# A nanobody interface with a Bacteroidota ABM domain protein

The starting design is a nanobody that, as modelled, lays all three CDR loops against an ABM domain-containing protein from Bacteroidota. All structures and effects described here come from computed assessment of the interface, not from experiment.

Target sequence: MKKNRLFQLQPFVLLCVLSLTFAGCSPQHNYAFKQFNAPSQEAVLSIQGYVIVNPKKIEDLKVKWNALVTEMSKKPGFIDSNLSKGIGKSKLVLAHSKWKDLATLRNAFADKKIIELEAKLPKKQFVHLFNFGSLNNYKKK

Starting nanobody: EVQLVESGGGLVQAGESLRLSCAASGSIYNIDIVGWYRQPPGKQREGVAAIFFDTNFHYAESVKGRFAISKANAKNTVYLQMNSLRPEDTAVYYCKVFVGYRYYWGQGTQVTVSS

Predicted starting complex, target first:
Amino acid sequence: MKKNRLFQLQPFVLLCVLSLTFAGCSPQHNYAFKQFNAPSQEAVLSIQGYVIVNPKKIEDLKVKWNALVTEMSKKPGFIDSNLSKGIGKSKLVLAHSKWKDLATLRNAFADKKIIELEAKLPKKQFVHLFNFGSLNNYKKK
Amino acid sequence: EVQLVESGGGLVQAGESLRLSCAASGSIYNIDIVGWYRQPPGKQREGVAAIFFDTNFHYAESVKGRFAISKANAKNTVYLQMNSLRPEDTAVYYCKVFVGYRYYWGQGTQVTVSS
């Protein structure tokens, strides 16, 4: 049909895959909303994606993420964090944090200082929560 | 906490327009996902429109081309522009936001479209 439809499909397809919708990217099928109705969850891994087009901005992201992690690490239930750059020419950066449970994660993000520090980060492209290690937890001896 | 208040509903004739507003209050700086939902009389609540992470816009098929969702970050306000309204658009309209690993619902605003 038109160039605009092809351009719209790229971001739409990415968000649909990350949000795990089945009927396209309708509001009814947004999996991020579905996750946060879940009852009490333990062993929570939060994964967030950022797209950093200008590679000179990677250092700025690192500084801002480290400031946020410093405050998160003071909160009950924080376990660890990792910030990982996509390989090659990928513009994607993945940020993760592990928490004892969903309640501790939510309580940390009710803190005004943490909210302010998160707001200084680039806009997220997605966020998704997992029960870390729930399907398989292999460690090399 | 986050509190949401919808406004702008009312009674209109088919073919007319309405603009709904959802004002968010509380300690918020960055609302990651915003959405509008509606509950028609005697039916389940259904999704209407959403903005995911400020970049991805989604609409129910029944409202595409007629409704437009937008967000004014400086005002912490979400809008739904509803054009070419039809009797089947009659519903209570709710806003929903995701922030701080929680979601919040508004109390709803009634939209009634007469033929």

Residues are numbered sequentially along each chain, not by an antibody scheme. In the binder's CDR1, Tyr29 lies against a target helix, Ile33 meets target Phe33, and Asp32 forms a salt bridge with target Lys124. In CDR2, Phe53 covers the target from Lys124 to Val127. In CDR3, Tyr101 reaches between target helices and strands, while Phe98 and Tyr103 touch target Phe36. Each design is compared with the reference, the best design up to that point.

## The strand edge and CDR3

The first design combines I33V, F53Y and D54K, and comes out behind in the prediction. It yields no reliable pose, so only the former contacts can guide interpretation. Valine shortens the side chain facing target Phe33, tyrosine adds a hydroxyl to the ring beside target Phe126, and lysine puts a positive charge where Asp54 paired with target Lys123. Charge repulsion is a plausible cause, but the mutations are not separated.

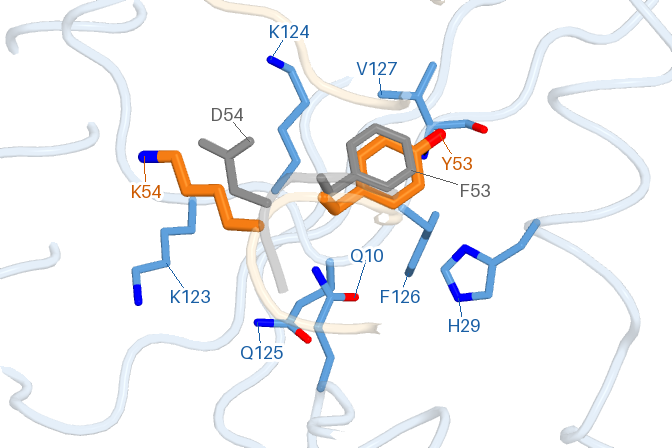
F53Y and D54K near target Lys123 to Val127, with old side chains in gray, new ones in orange and target residues in blue. These views use one predicted model apiece and draw its polar contacts as dashes; the text follows the consensus of the predictions, so the two can differ.

Y101I comes out far behind, and the complex cannot be placed with confidence. In the reference, the tyrosine contacts target Phe36, Leu105, Phe109, Val127 and Leu129 and hydrogen-bonds to Ser46 and Gln48, with a backbone hydrogen bond to Arg106. Isoleucine is hydrophobic too, but probably lacks the reach and polar tip this pocket calls for.

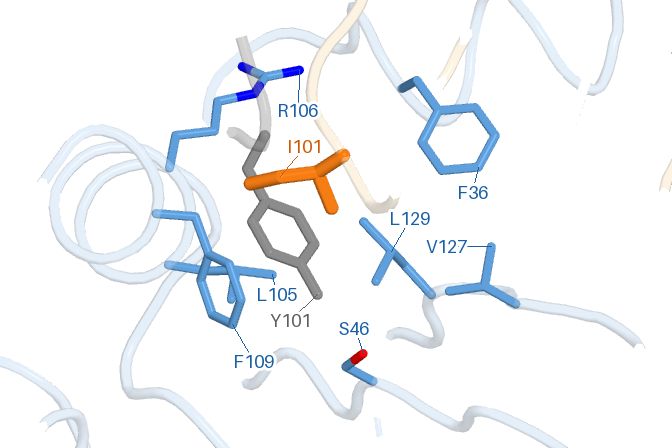
Y101I among target Phe36, Ser46, Leu105, Phe109 and Leu129.

With G100N, the design comes out ahead in the prediction and becomes the reference. Glycine only grazed target Arg106 and Phe109, whereas asparagine rests against Ile115. The pose shifts, moving binder Lys71 away from the like-charged target Lys123, while binder Asp32 keeps its salt bridge to Lys124 but loses close packing there. Both the added contact and the eased repulsion may contribute.

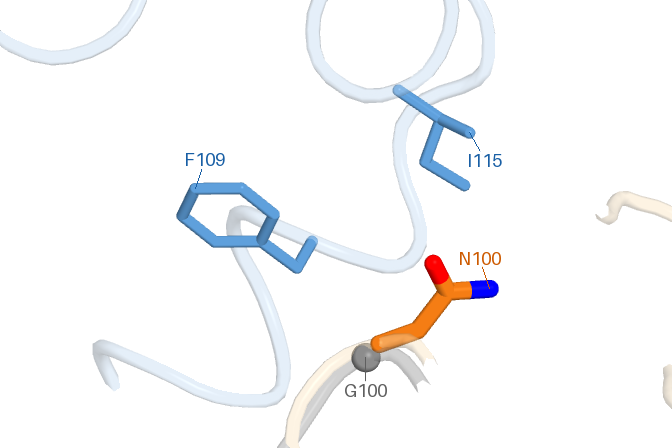
G100N beside target Phe109 and Ile115.

F98I comes out level with the reference and is not retained. Phenylalanine touched target Phe36; in a shifted pose, isoleucine touches both Phe33 and Phe36, and binder Ile33 gains contact with target Ala32. A branched hydrophobic residue apparently serves this aromatic patch about as well as a ring.

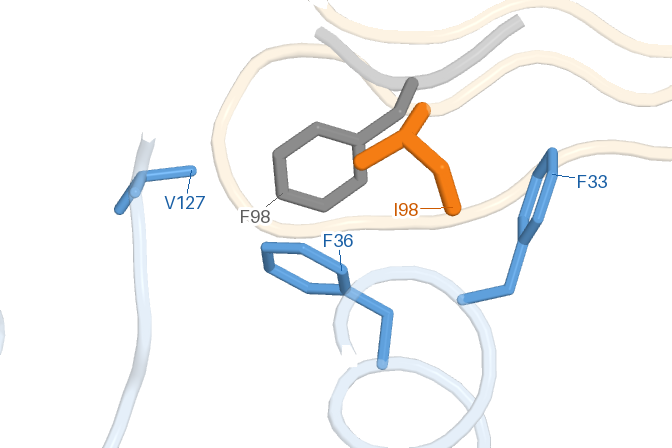
F98I with target Phe33, Phe36 and Val127.

## CDR1 and the neighbouring aromatic residues

The prediction puts Y29R behind. Tyrosine lay along target Ile115, Glu116 and Ala119 and hydrogen-bonded to Glu116. Arginine could in principle pair with that glutamate, but the pose shifts and only the Ala119 contact remains. A flexible, charged chain seems a poor substitute for a flat ring on this helix.

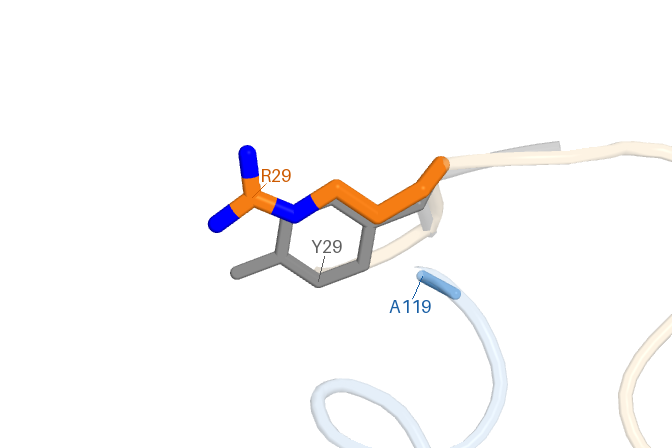
Y29R near target Ala119, with the old binder laid onto the new pose.

Together, F53I, H58Y and F98N come out far behind, without a dependable pose. They remove the ring covering target Lys124 to Val127, enlarge the residue touching target Cys25, and set a polar amide opposite target Phe36. Lost hydrophobic contact could explain the result, though no single mutation can be blamed.

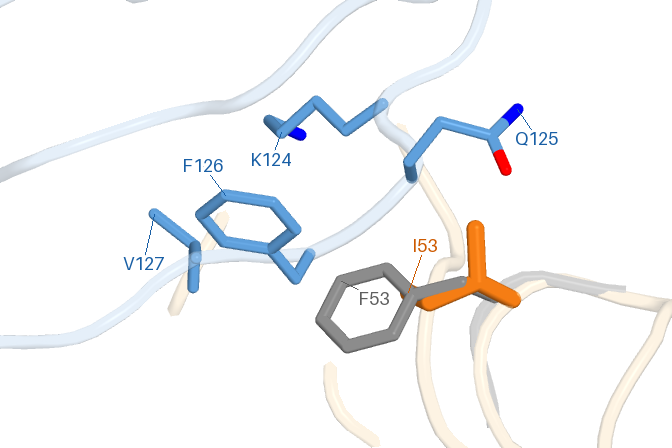
F53I against target Lys124 to Val127, with the variant laid onto the earlier design's pose.

Y29D also comes out behind. Aspartate keeps none of the tyrosine's helix contacts and finds no stable partner. As the pose moves, binder His58 leaves target Cys25 and binder Lys71 again approaches target Lys123. Losing the ring is the likely common cause with Y29R, perhaps compounded here by placing an acid near target Glu116.

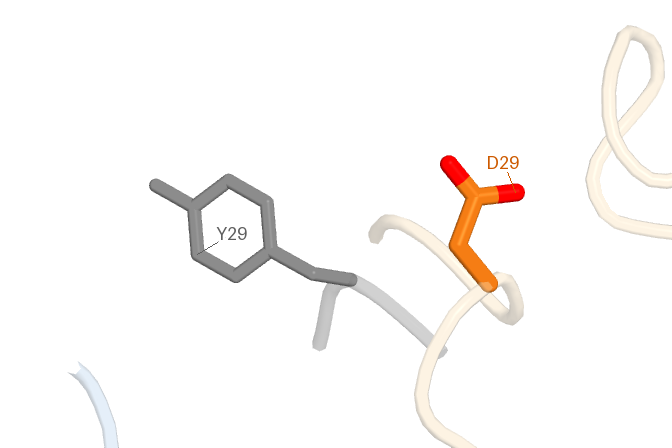
Y29D, with the old binder laid onto the new pose and no target residue close enough to be drawn.

## The Ser46 pocket and the CDR1 contacts

Y101V falls far behind in the prediction, leaving the binding mode unresolved. Valine is shorter still than isoleucine. It presumably cannot fill the space between target Leu105, Phe109 and Leu129, and it has no hydroxyl for Ser46 and Gln48.

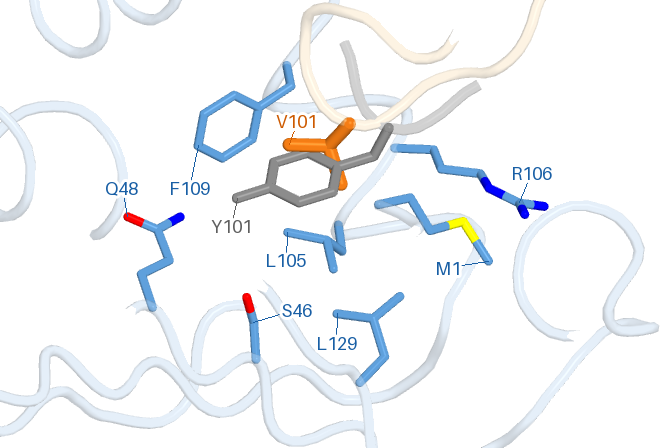
Y101V with target Ser46, Gln48, Leu105, Phe109 and Leu129.

Y101Q likewise comes out far behind and gives no trustworthy pose. Glutamine can form hydrogen bonds, but it lacks the broad, rigid face that tyrosine presented to target Leu105 and Phe109. Polarity alone appears insufficient.

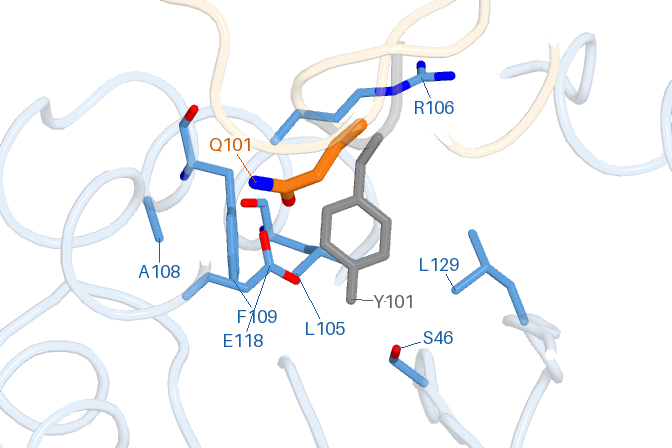
Y101Q near target Ser46, Leu105, Phe109 and Leu129, with the variant laid onto the earlier design's pose.

For I33R, the design comes out far behind, and no placement is credible. The binder's isoleucine made a compact, nonpolar contact with target Phe33. Arginine probably brings too much length and charge to that spot.

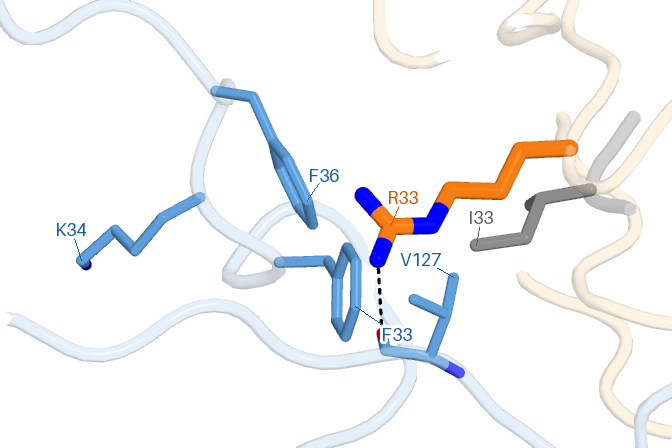
I33R beside target Phe33, Lys34, Phe36 and Val127.

The combination of D32V, F53N and Y101R ends far behind in the prediction, again with an uncertain pose. It removes the salt bridge to target Lys124, the ring beside Phe126 and the tyrosine in the Ser46 pocket. The other replacements of binder Tyr101 suggest that Y101R could suffice for the loss, but it is not tested alone.

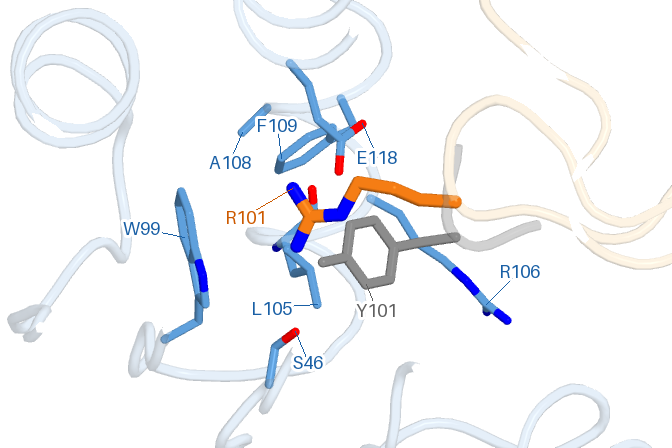
Y101R near target Ser46, Leu105, Arg106 and Phe109, with the variant laid onto the earlier design's pose.

Y29N comes out behind the reference. The pose shifts, and asparagine touches target Ala119 while giving up Ile115 and Glu116. Positive, negative and neutral replacements all lose ground, which points to the tyrosine's shape and hydrogen bond rather than to charge.

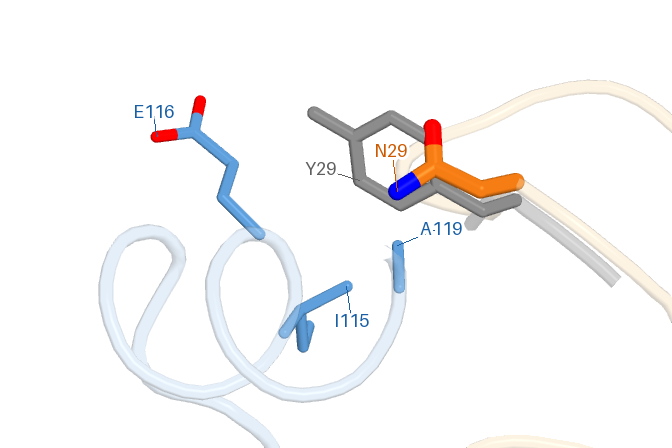
Y29N along target Ile115, Glu116 and Ala119.

With Y101H, the design lands far behind and has no well-defined pose. Histidine is both aromatic and polar, but shorter than tyrosine. It may be unable to span the hydrophobic wall of target Leu105 and Phe109 and still reach Ser46 and Gln48.

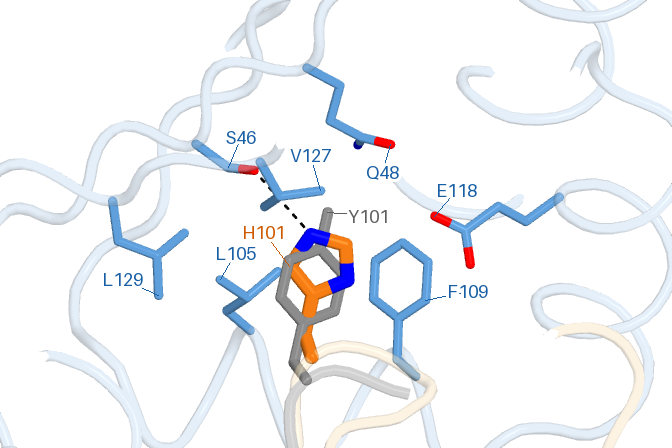
Y101H among target Ser46, Gln48, Leu105, Phe109 and Leu129.

## The rim of the interface

S27I, A50V and Y103S together come out ahead in the prediction, and all pass into the new reference. Binder Ser27 merely brushed target Ile115, while isoleucine settles against both Lys112 and Ile115. Val50 lightly touches target Phe33, where alanine had no lasting contact. Ser103 trades the tyrosine's packing against target Phe36 and Asn37 for a hydrogen bond to Asn37, and binder Phe52 loses contact with target Phe33. Wider hydrophobic coverage of the helix is a reasonable explanation, but the credit belongs to the set.

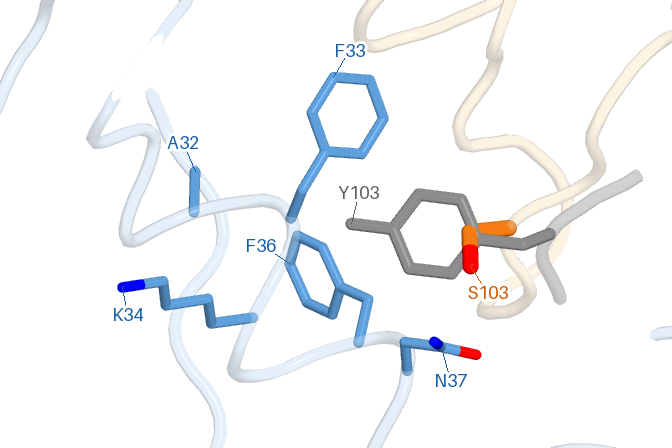
Y103S near target Phe33, Phe36 and Asn37.

F52S moves ahead of that reference in the prediction and is kept. Phenylalanine leaned on target Ala32, whereas serine hydrogen-bonds to Asn30. Binder Ile33 now reaches target Ala32 and binder His58 gains Ser26 and Pro27, although the hydrogen bond from Ser103 to target Asn37 is lost. The smaller side chain may let the target's loop sit closer to CDR2.

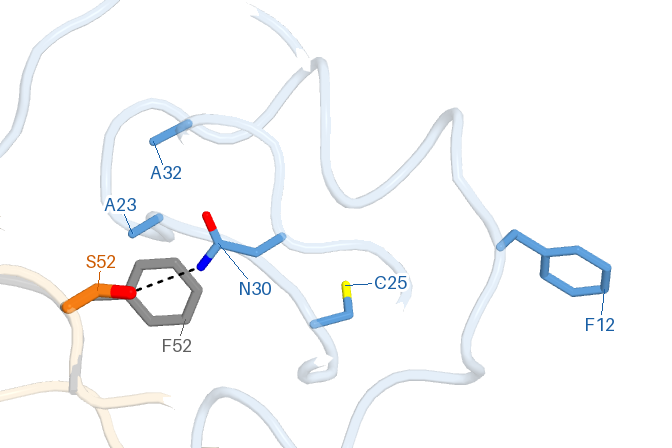
F52S with target Cys25, Asn30 and Ala32.

## The assembled interface

The best design carries S27I, A50V, F52S, G100N and Y103S. It comes out far ahead of the start in the prediction, with a moderately confident interface. Its framework also takes part, as Tyr37 and Gly47 make hydrogen bonds with target Pro27 and Gln28, and Val50 now rests on Pro27.

Final nanobody: EVQLVESGGGLVQAGESLRLSCAASGIIYNIDIVGWYRQPPGKQREGVAVISFDTNFHYAESVKGRFAISKANAKNTVYLQMNSLRPEDTAVYYCKVFVNYRSYWGQGTQVTVSS

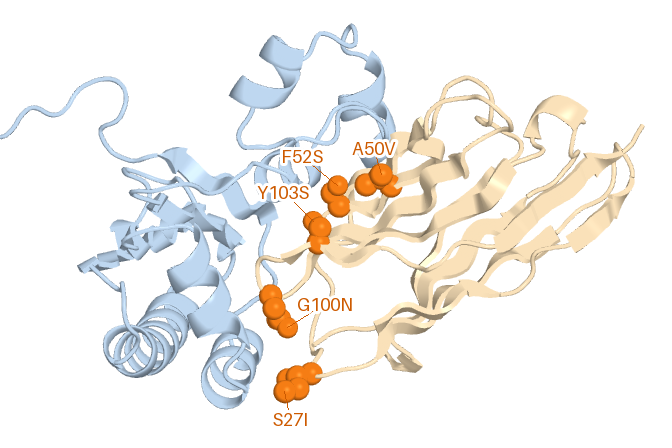
The final complex, with the target in pale blue, the binder in pale orange and side chains that differ from the start as orange spheres.

## What the target asks of a binder

Above all, the predictions favor tyrosine at binder position 101, with its ring against target Leu105, Phe109 and Leu129 and hydrogen bonds to Ser46 and Gln48. They also favor tyrosine at 29 along the Ile115 to Ala119 helix, and asparagine over glycine at 100. Facing target Phe33 and Phe36, they favor hydrophobic side chains: isoleucine at 33, and phenylalanine or isoleucine at 98. Near target Asn30, small, polar serine at 52 is preferred to phenylalanine.

Binder Ile27, Val50 and Ser103 are supported only as a group. Phe53 and the acidic Asp32 and Asp54 plausibly suit the target's Lys123 to Val127 stretch, but none is changed in isolation. The predictions argue most clearly against replacing either Tyr101 or Tyr29, and against arginine at position 33.